# A nanobody against a Caldisericota nucleotidyltransferase domain protein

The nanobody covers a largely helical surface on a polymerase beta nucleotidyltransferase domain-containing protein from Caldisericota. Every structure and binding effect described here, however plausible, is a computed prediction and has not been measured.

Target sequence: MEEIKKITKILLKKRFITFAILFGSFATHKAKETSDIDLGIFLKKNLTILDLGELVSELETITKRQIDIVTLNKLYEENPSFAYSIITTGKVLFTKDKNALSEYKTKVFLYYFDFKPTLRLINEAFIKRISEGRIGDRNYTG

Starting nanobody: QVQLQESGGGLVQPGGSLRLSCAASGTTSSSIGMGWYRQAPGKERELVASIIFGVFTKYAESVEGRFTISRDNVKNTLYLQMNSLKPEDTAMYYCRDILEDSWGQGTQVTVSS

In silico complex, binder last:
């Protein structure tokens, strides 16, 4: 995993990266000679496409592998299943802010499970009111 | 720092059952995300089951319906009930606090006739 150590050093120097997570085959010890390196990065500020391409090119030059970078900041909104997989199976390379990382993981959990818990709570409360014959009663709950 | 210690592994015949325990110490474990992972020799480490907010569970497809993750908040202990065990369940099993990224030392489960 010499490539991963080199990547970590480079990413750590970038002021705009708060934390980085290795995922995919390298994180699960399935990497082969031709495997891509999959990285998630959490940014302090948005990067332009050119800035991101420069980072990818720098990492590919040093590692001699294809580098896939995913921006983590809004991933739990866009693809909660993917975000969940990254934090549960990935390896944190570094964090400059432990609270930011912990808050991120918490948001991933909230978004991944939010639909089911919300639906369950609504359904249970509604069914309970029907079974107790209180539909449209006195306006107080509890 | 959370410290995690697994127990309950051992040798069992196919079709048998085991219950793994993971005791948390060193701090009050209030982690909202805990998981069981396993790694067989020469294979990748994989997530077996997770429990989020103490109530929301998710299982690997290979163990769904056979394994049950649970947490005893009073004892601060994570459990994995493993039923209908198969030879392919043979692995070192680890518990993890996902938010703190803390791992236990592992407990061996061997399913063999």

Numbering is sequential along each chain and follows no antibody scheme. Target residues are marked as such, and all others belong to the nanobody. Each candidate is made from, and compared with, the parent sequence, meaning the best design up to that point.

## The loops over target F109

With F53->L/K58->M/D101->E, computed binding goes down sharply. In the parent's CDR2, F53 rests against target F109 and L110, and K58 hydrogen-bonds to target Y112, while D101 in CDR3 only grazes the target. Losing an aromatic ring and a hydrogen-bond donor could both matter, but the candidate has no reliable pose to check.

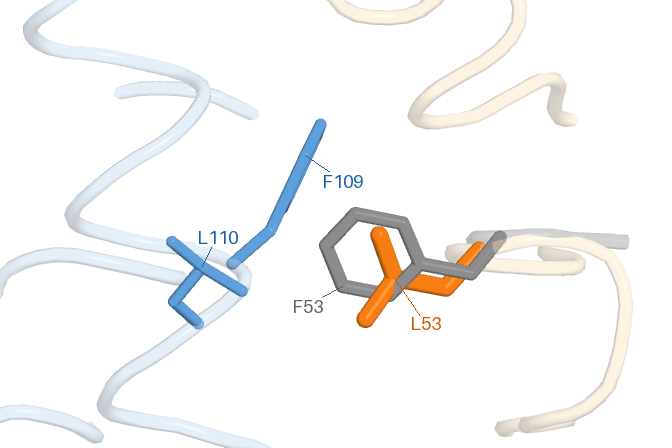
F53->L overlaid on the parent's pose by target F109 and L110, with the old side chain gray, the new one orange and target residues blue. Only one of the repeated predictions is pictured each time, with dashes for its possible hydrogen bonds; the description keeps to bonds found in a majority of the models.

I32->P/I52->Y is predicted to destabilize the complex severely. I32 in CDR1 and I52 in CDR2 both lie against target F109, and I52 also meets target F113. Proline may distort its loop and tyrosine may crowd the rings, though no dependable placement emerges.

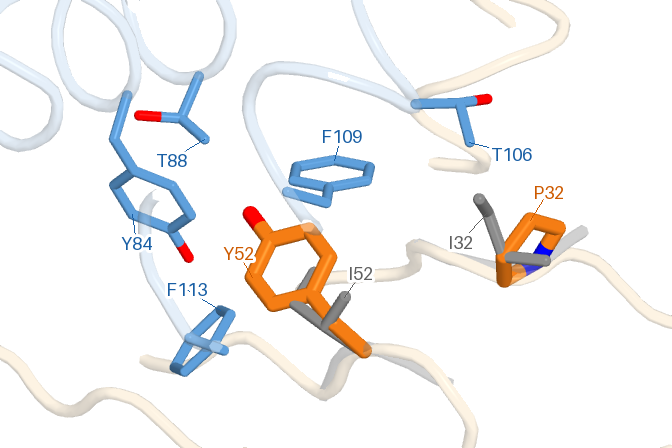
I52->Y/I32->P overlaid on the parent's pose near target T106, F109 and F113.

The modelled interaction gets weaker with I32->G/L99->H. L99 in CDR3 normally leans on target K105 and F109, so both substitutions remove aliphatic cover from the same ring. That is a plausible cost, although the new contacts are uncertain.

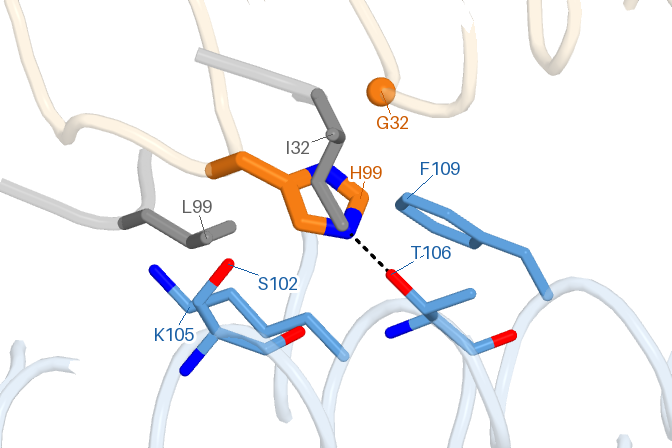
L99->H/I32->G beside target S102, K105 and F109.

The S50->Y/F53->I/D101->E candidate is predicted to bind far more weakly. It replaces a small CDR2 serine, hydrogen-bonded to target Y84, with a bulky ring, and it removes the ring at 53. Without a trustworthy pose, the effects cannot be separated.

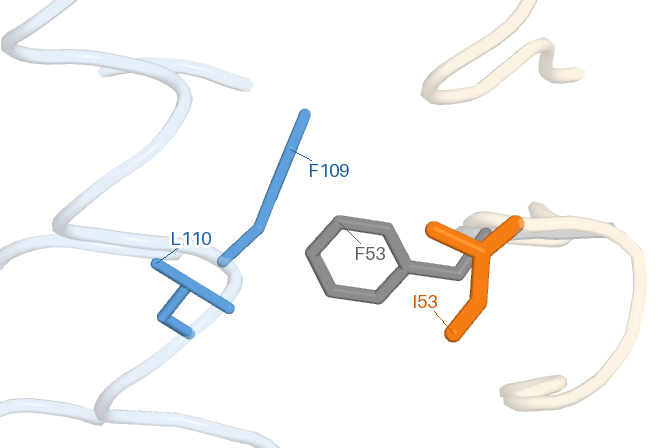
F53->I overlaid on the parent's pose by target F109 and L110.

For S50->I/F56->Y/L99->I, computed binding goes up. The pose shifts, and position 50 trades its hydrogen bond to target Y84 for nonpolar contact with target F109. In CDR2, Y56 keeps target F113 and adds target F115, while I99 adds target S102 to the leucine's contacts. Broader packing probably explains the shared gain, and this becomes the parent sequence.

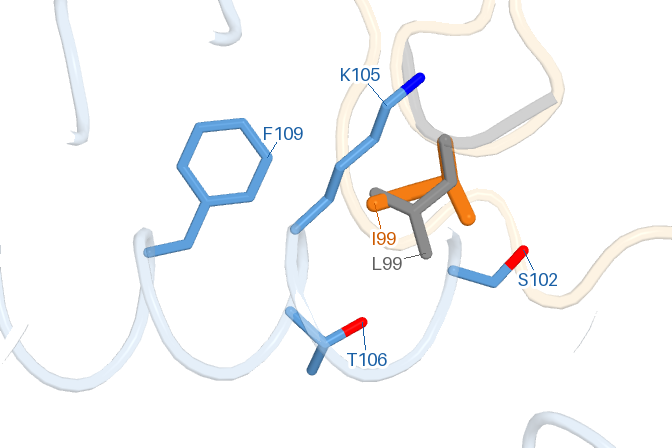
L99->I near target S102, K105 and F109, with the old binder overlaid on the new pose.

## The rim and the base of CDR3

S31->G/E100->Y leaves computed binding essentially unchanged. Position 31 in CDR1 has no lasting contact in either form. In CDR3, E100 only brushes target S102, whereas Y100 hydrogen-bonds to the backbone of target E132. The new bond brings no evident net benefit, and the parent sequence stays.

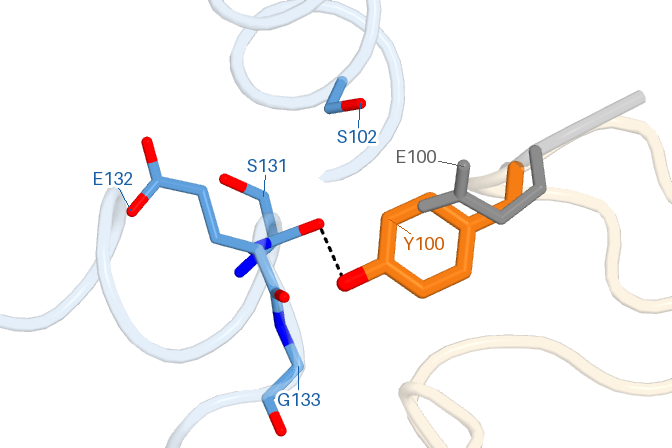
E100->Y with target S102, S131 and E132.

K58->W/I99->Q is predicted to destabilize the complex greatly. In this parent, K58 lies along target Y84 and Y112, and I99 covers target S102, K105 and F109. Tryptophan may be too wide and glutamine too polar for those places, but the model cannot settle on a pose.

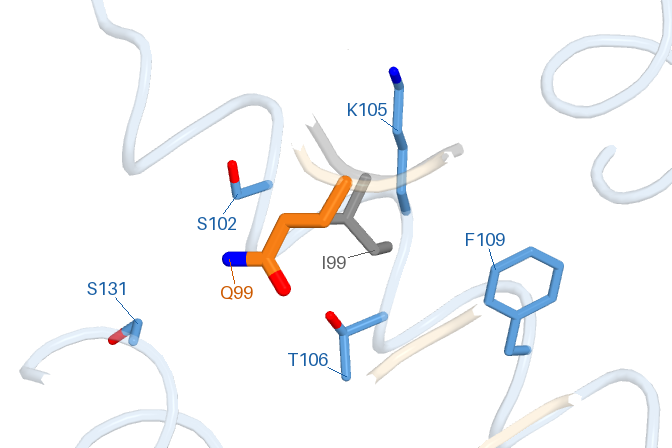
I99->Q overlaid on the parent's pose near target S102, K105 and F109.

With R96->N/D101->N, the modelled interaction gets much weaker. R96, at the base of CDR3, hydrogen-bonds to the backbone of target T88 despite sitting near the positive target K105. Asparagine removes that repulsion but is probably too short to keep the bond, and D101->N also removes a negative charge near the lysine. No credible pose is available to confirm this.

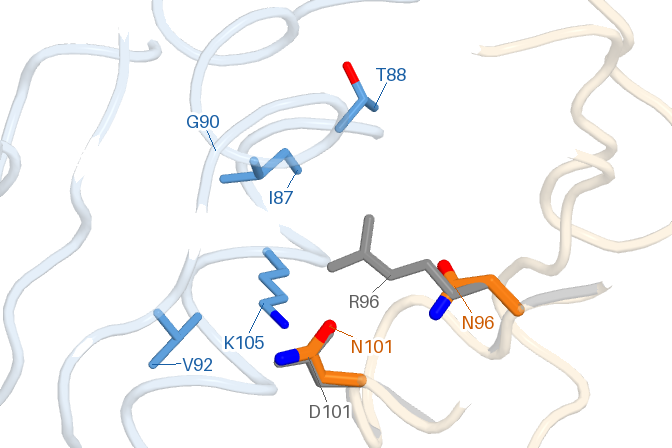
R96->N/D101->N overlaid on the parent's pose near target T88, V92 and K105.

The T28->S/I52->V candidate is predicted to bind more tightly. Position 28 in CDR1 loses a marginal touch on target I135, while V52 keeps both target F109 and F113 in a shifted pose. The smaller valine may let CDR2 settle better, though the contacts alone do not explain the gain. Both substitutions enter the parent sequence.

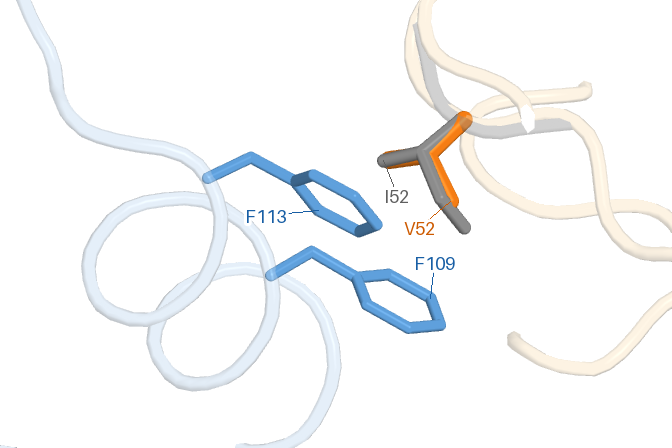
I52->V by target F109 and F113, with the old binder overlaid on the new pose.

## CDR2 against target F113 and F115

Computed binding goes down with V52->I/Y56->I/I99->E. I52 keeps the valine's partners, and I56 meets target F113 and F115, where the tyrosine in this parent meets only the first. E99 hydrogen-bonds to target S102 and, through a backbone bond, to target K105, but no longer lies against target F109. In the shifted pose, these polar bonds may not repay the lost nonpolar contact.

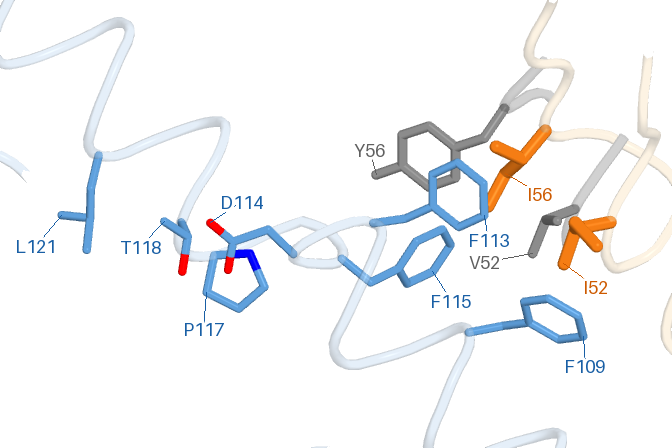
Y56->I/V52->I near target F109, F113 and F115.

I32->V/V52->I/Y56->W is predicted to destabilize the complex. W56 keeps target F113 and reaches target Y140, but V32 only skims target T106, which the isoleucine rests against. As the pose moves, F53 also loses target F109, so the larger ring's reach may come at the expense of central packing.

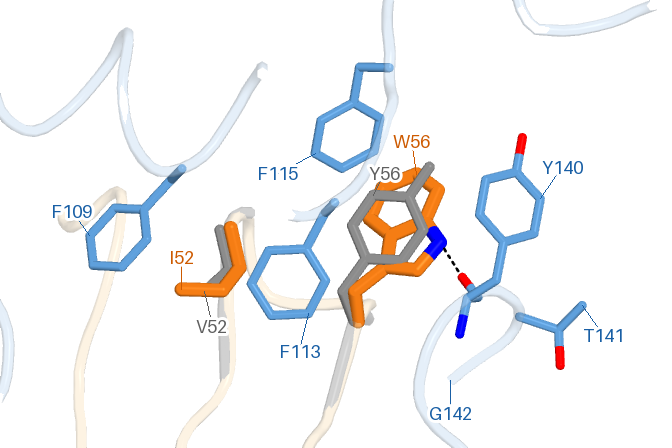
Y56->W/V52->I near target F109, F113 and Y140, with the old binder overlaid on the new pose.

V55->R/Y56->R/I99->E makes the modelled interaction weaker. Position 55 in CDR2 goes from no lasting contact to a faint one with target F115. R56 lies on target F113 and F115 and hydrogen-bonds to the former's backbone. The pose shifts, and E99 again swaps packing on target F109 for polar bonds, making it a suspect, though never an isolated one.

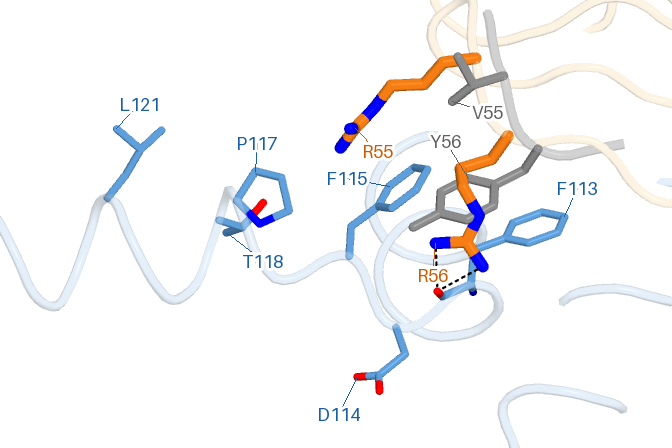
Y56->R/V55->R beside target F113, D114 and F115.

For G33->Y/F53->I/Y56->G, computed binding goes down steeply. Two CDR2 rings that cover target F109, L110 and F113 disappear, and a large side chain replaces a CDR1 glycine close to target F109. Lost packing and crowding are both possible, since the pose is unresolved.

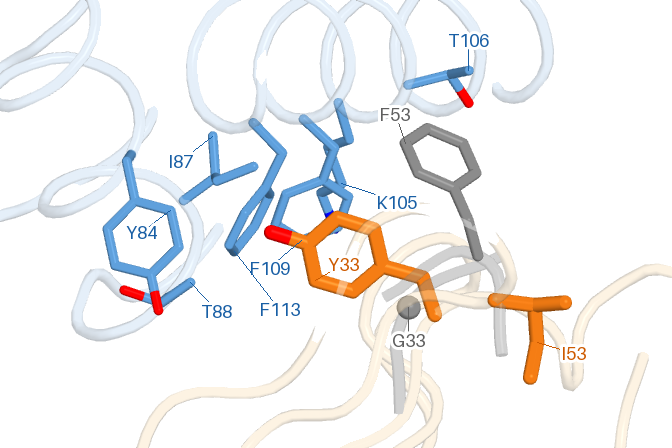
F53->I/G33->Y overlaid on the parent's pose near target T106, F109 and F113.

## Around target S102, K105 and Y84

S30->L/S31->G/E100->Y is predicted to stabilize the complex. Neither CDR1 position holds a lasting contact before or after, and Y100, like the glutamate, just brushes target S102. Elsewhere, D101 gains a salt bridge to target K105, and framework E44 moves from target H29 to target K30. The benefit may therefore be indirect. Because the earlier S31->G/E100->Y candidate has a different parent, L30 cannot take sole credit. All three substitutions are carried forward.

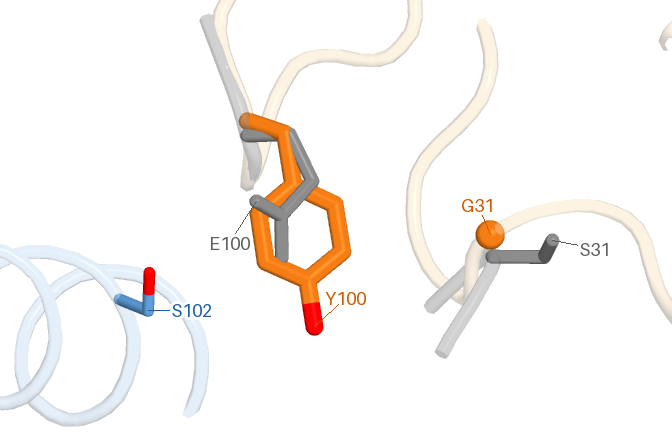
E100->Y/S31->G with target S102.

The Y56->I/R96->I candidate is predicted to bind much more weakly. I56 keeps target F113 and F115, but I96 makes no lasting contact, giving up the bond to the backbone of target T88. The pose shifts and the D101 salt bridge disappears. As with asparagine at 96, relieving the repulsion from target K105 does not appear to compensate.

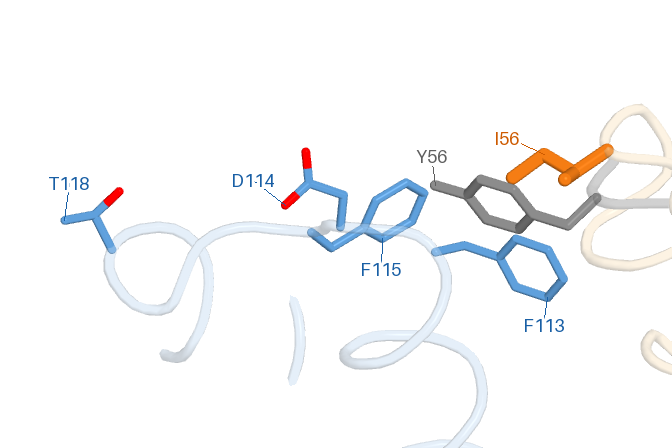
Y56->I near target F113, D114 and F115.

V52->I/F53->W/I99->L is predicted to destabilize the complex heavily. All three positions keep their partners in a shifted pose, while W53 adds a backbone hydrogen bond with target Y140 and L99 reaches target S131. These contacts do not account for the loss, although extra bulk in CDR2 could strain the fit.

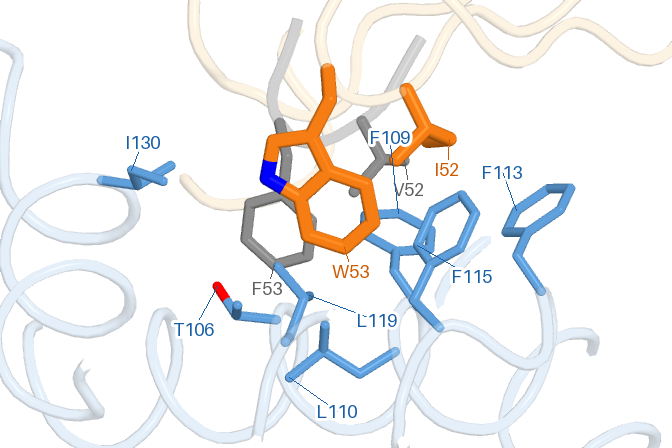
F53->W/V52->I near target F109, L110, F113 and F115.

With I50->S/I99->F, the modelled interaction gets far weaker. S50 regains its hydrogen bond to target Y84 but gives up packing on that ring and on target F109. F99 keeps target S102 and K105, yet leaves target F109 and reaches target S131. The pose shifts, the D101 salt bridge breaks and framework L47 loses target T88. Withdrawing two side chains from target F109 is a likely contributor.

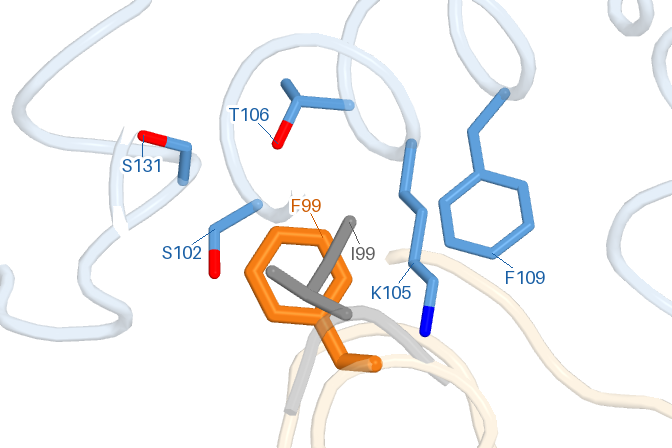
I99->F near target S102, K105, F109 and S131.

## What the target surface wants

The best design carries T28->S/S30->L/S31->G/S50->I/I52->V/F56->Y/L99->I/E100->Y. It has a confidently modelled interface and is predicted to bind far more tightly than the starting nanobody.

Final nanobody: QVQLQESGGGLVQPGGSLRLSCAASGTSSLGIGMGWYRQAPGKERELVAIIVFGVYTKYAESVEGRFTISRDNVKNTLYLQMNSLKPEDTAMYYCRDIIYDSWGQGTQVTVSS

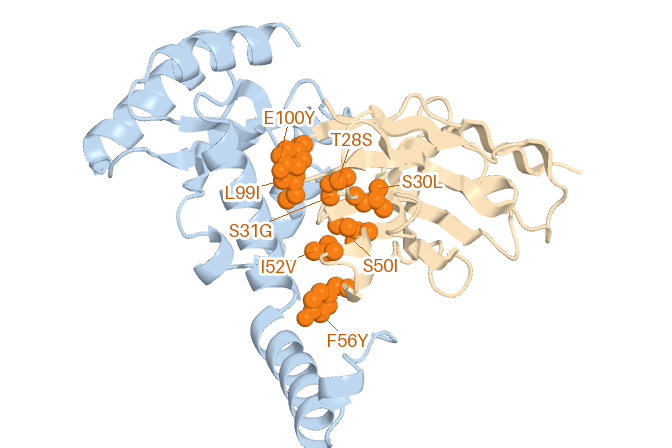
The whole final complex, with the target pale blue, the binder pale orange and side chains that differ from the start as orange spheres.

The predictions favor closely fitted nonpolar cover over target F109, supplied by branched aliphatic side chains at I50, V52, I98 and I99, with I32 nearby on target T106. They also favor moderately sized aromatics in CDR2, with F53 on target F109, L110 and F115, and Y56 on target F113 and F115. The long chain of K58 lies along target Y84 and Y112.

Polar anchors surround this patch. R96 and framework Y37 hydrogen-bond to the backbone of target T88, D101 pairs with target K105, and framework E44 hydrogen-bonds to target T28.

Since every candidate combines substitutions, the preferences at single positions remain inferences. The predictions argue against replacing F53 or R96, enlarging V52, introducing tryptophan into CDR2, or putting polar or aromatic side chains at 99. Above all, they favor keeping nonpolar contact with target F109 over trading it for hydrogen bonds nearby.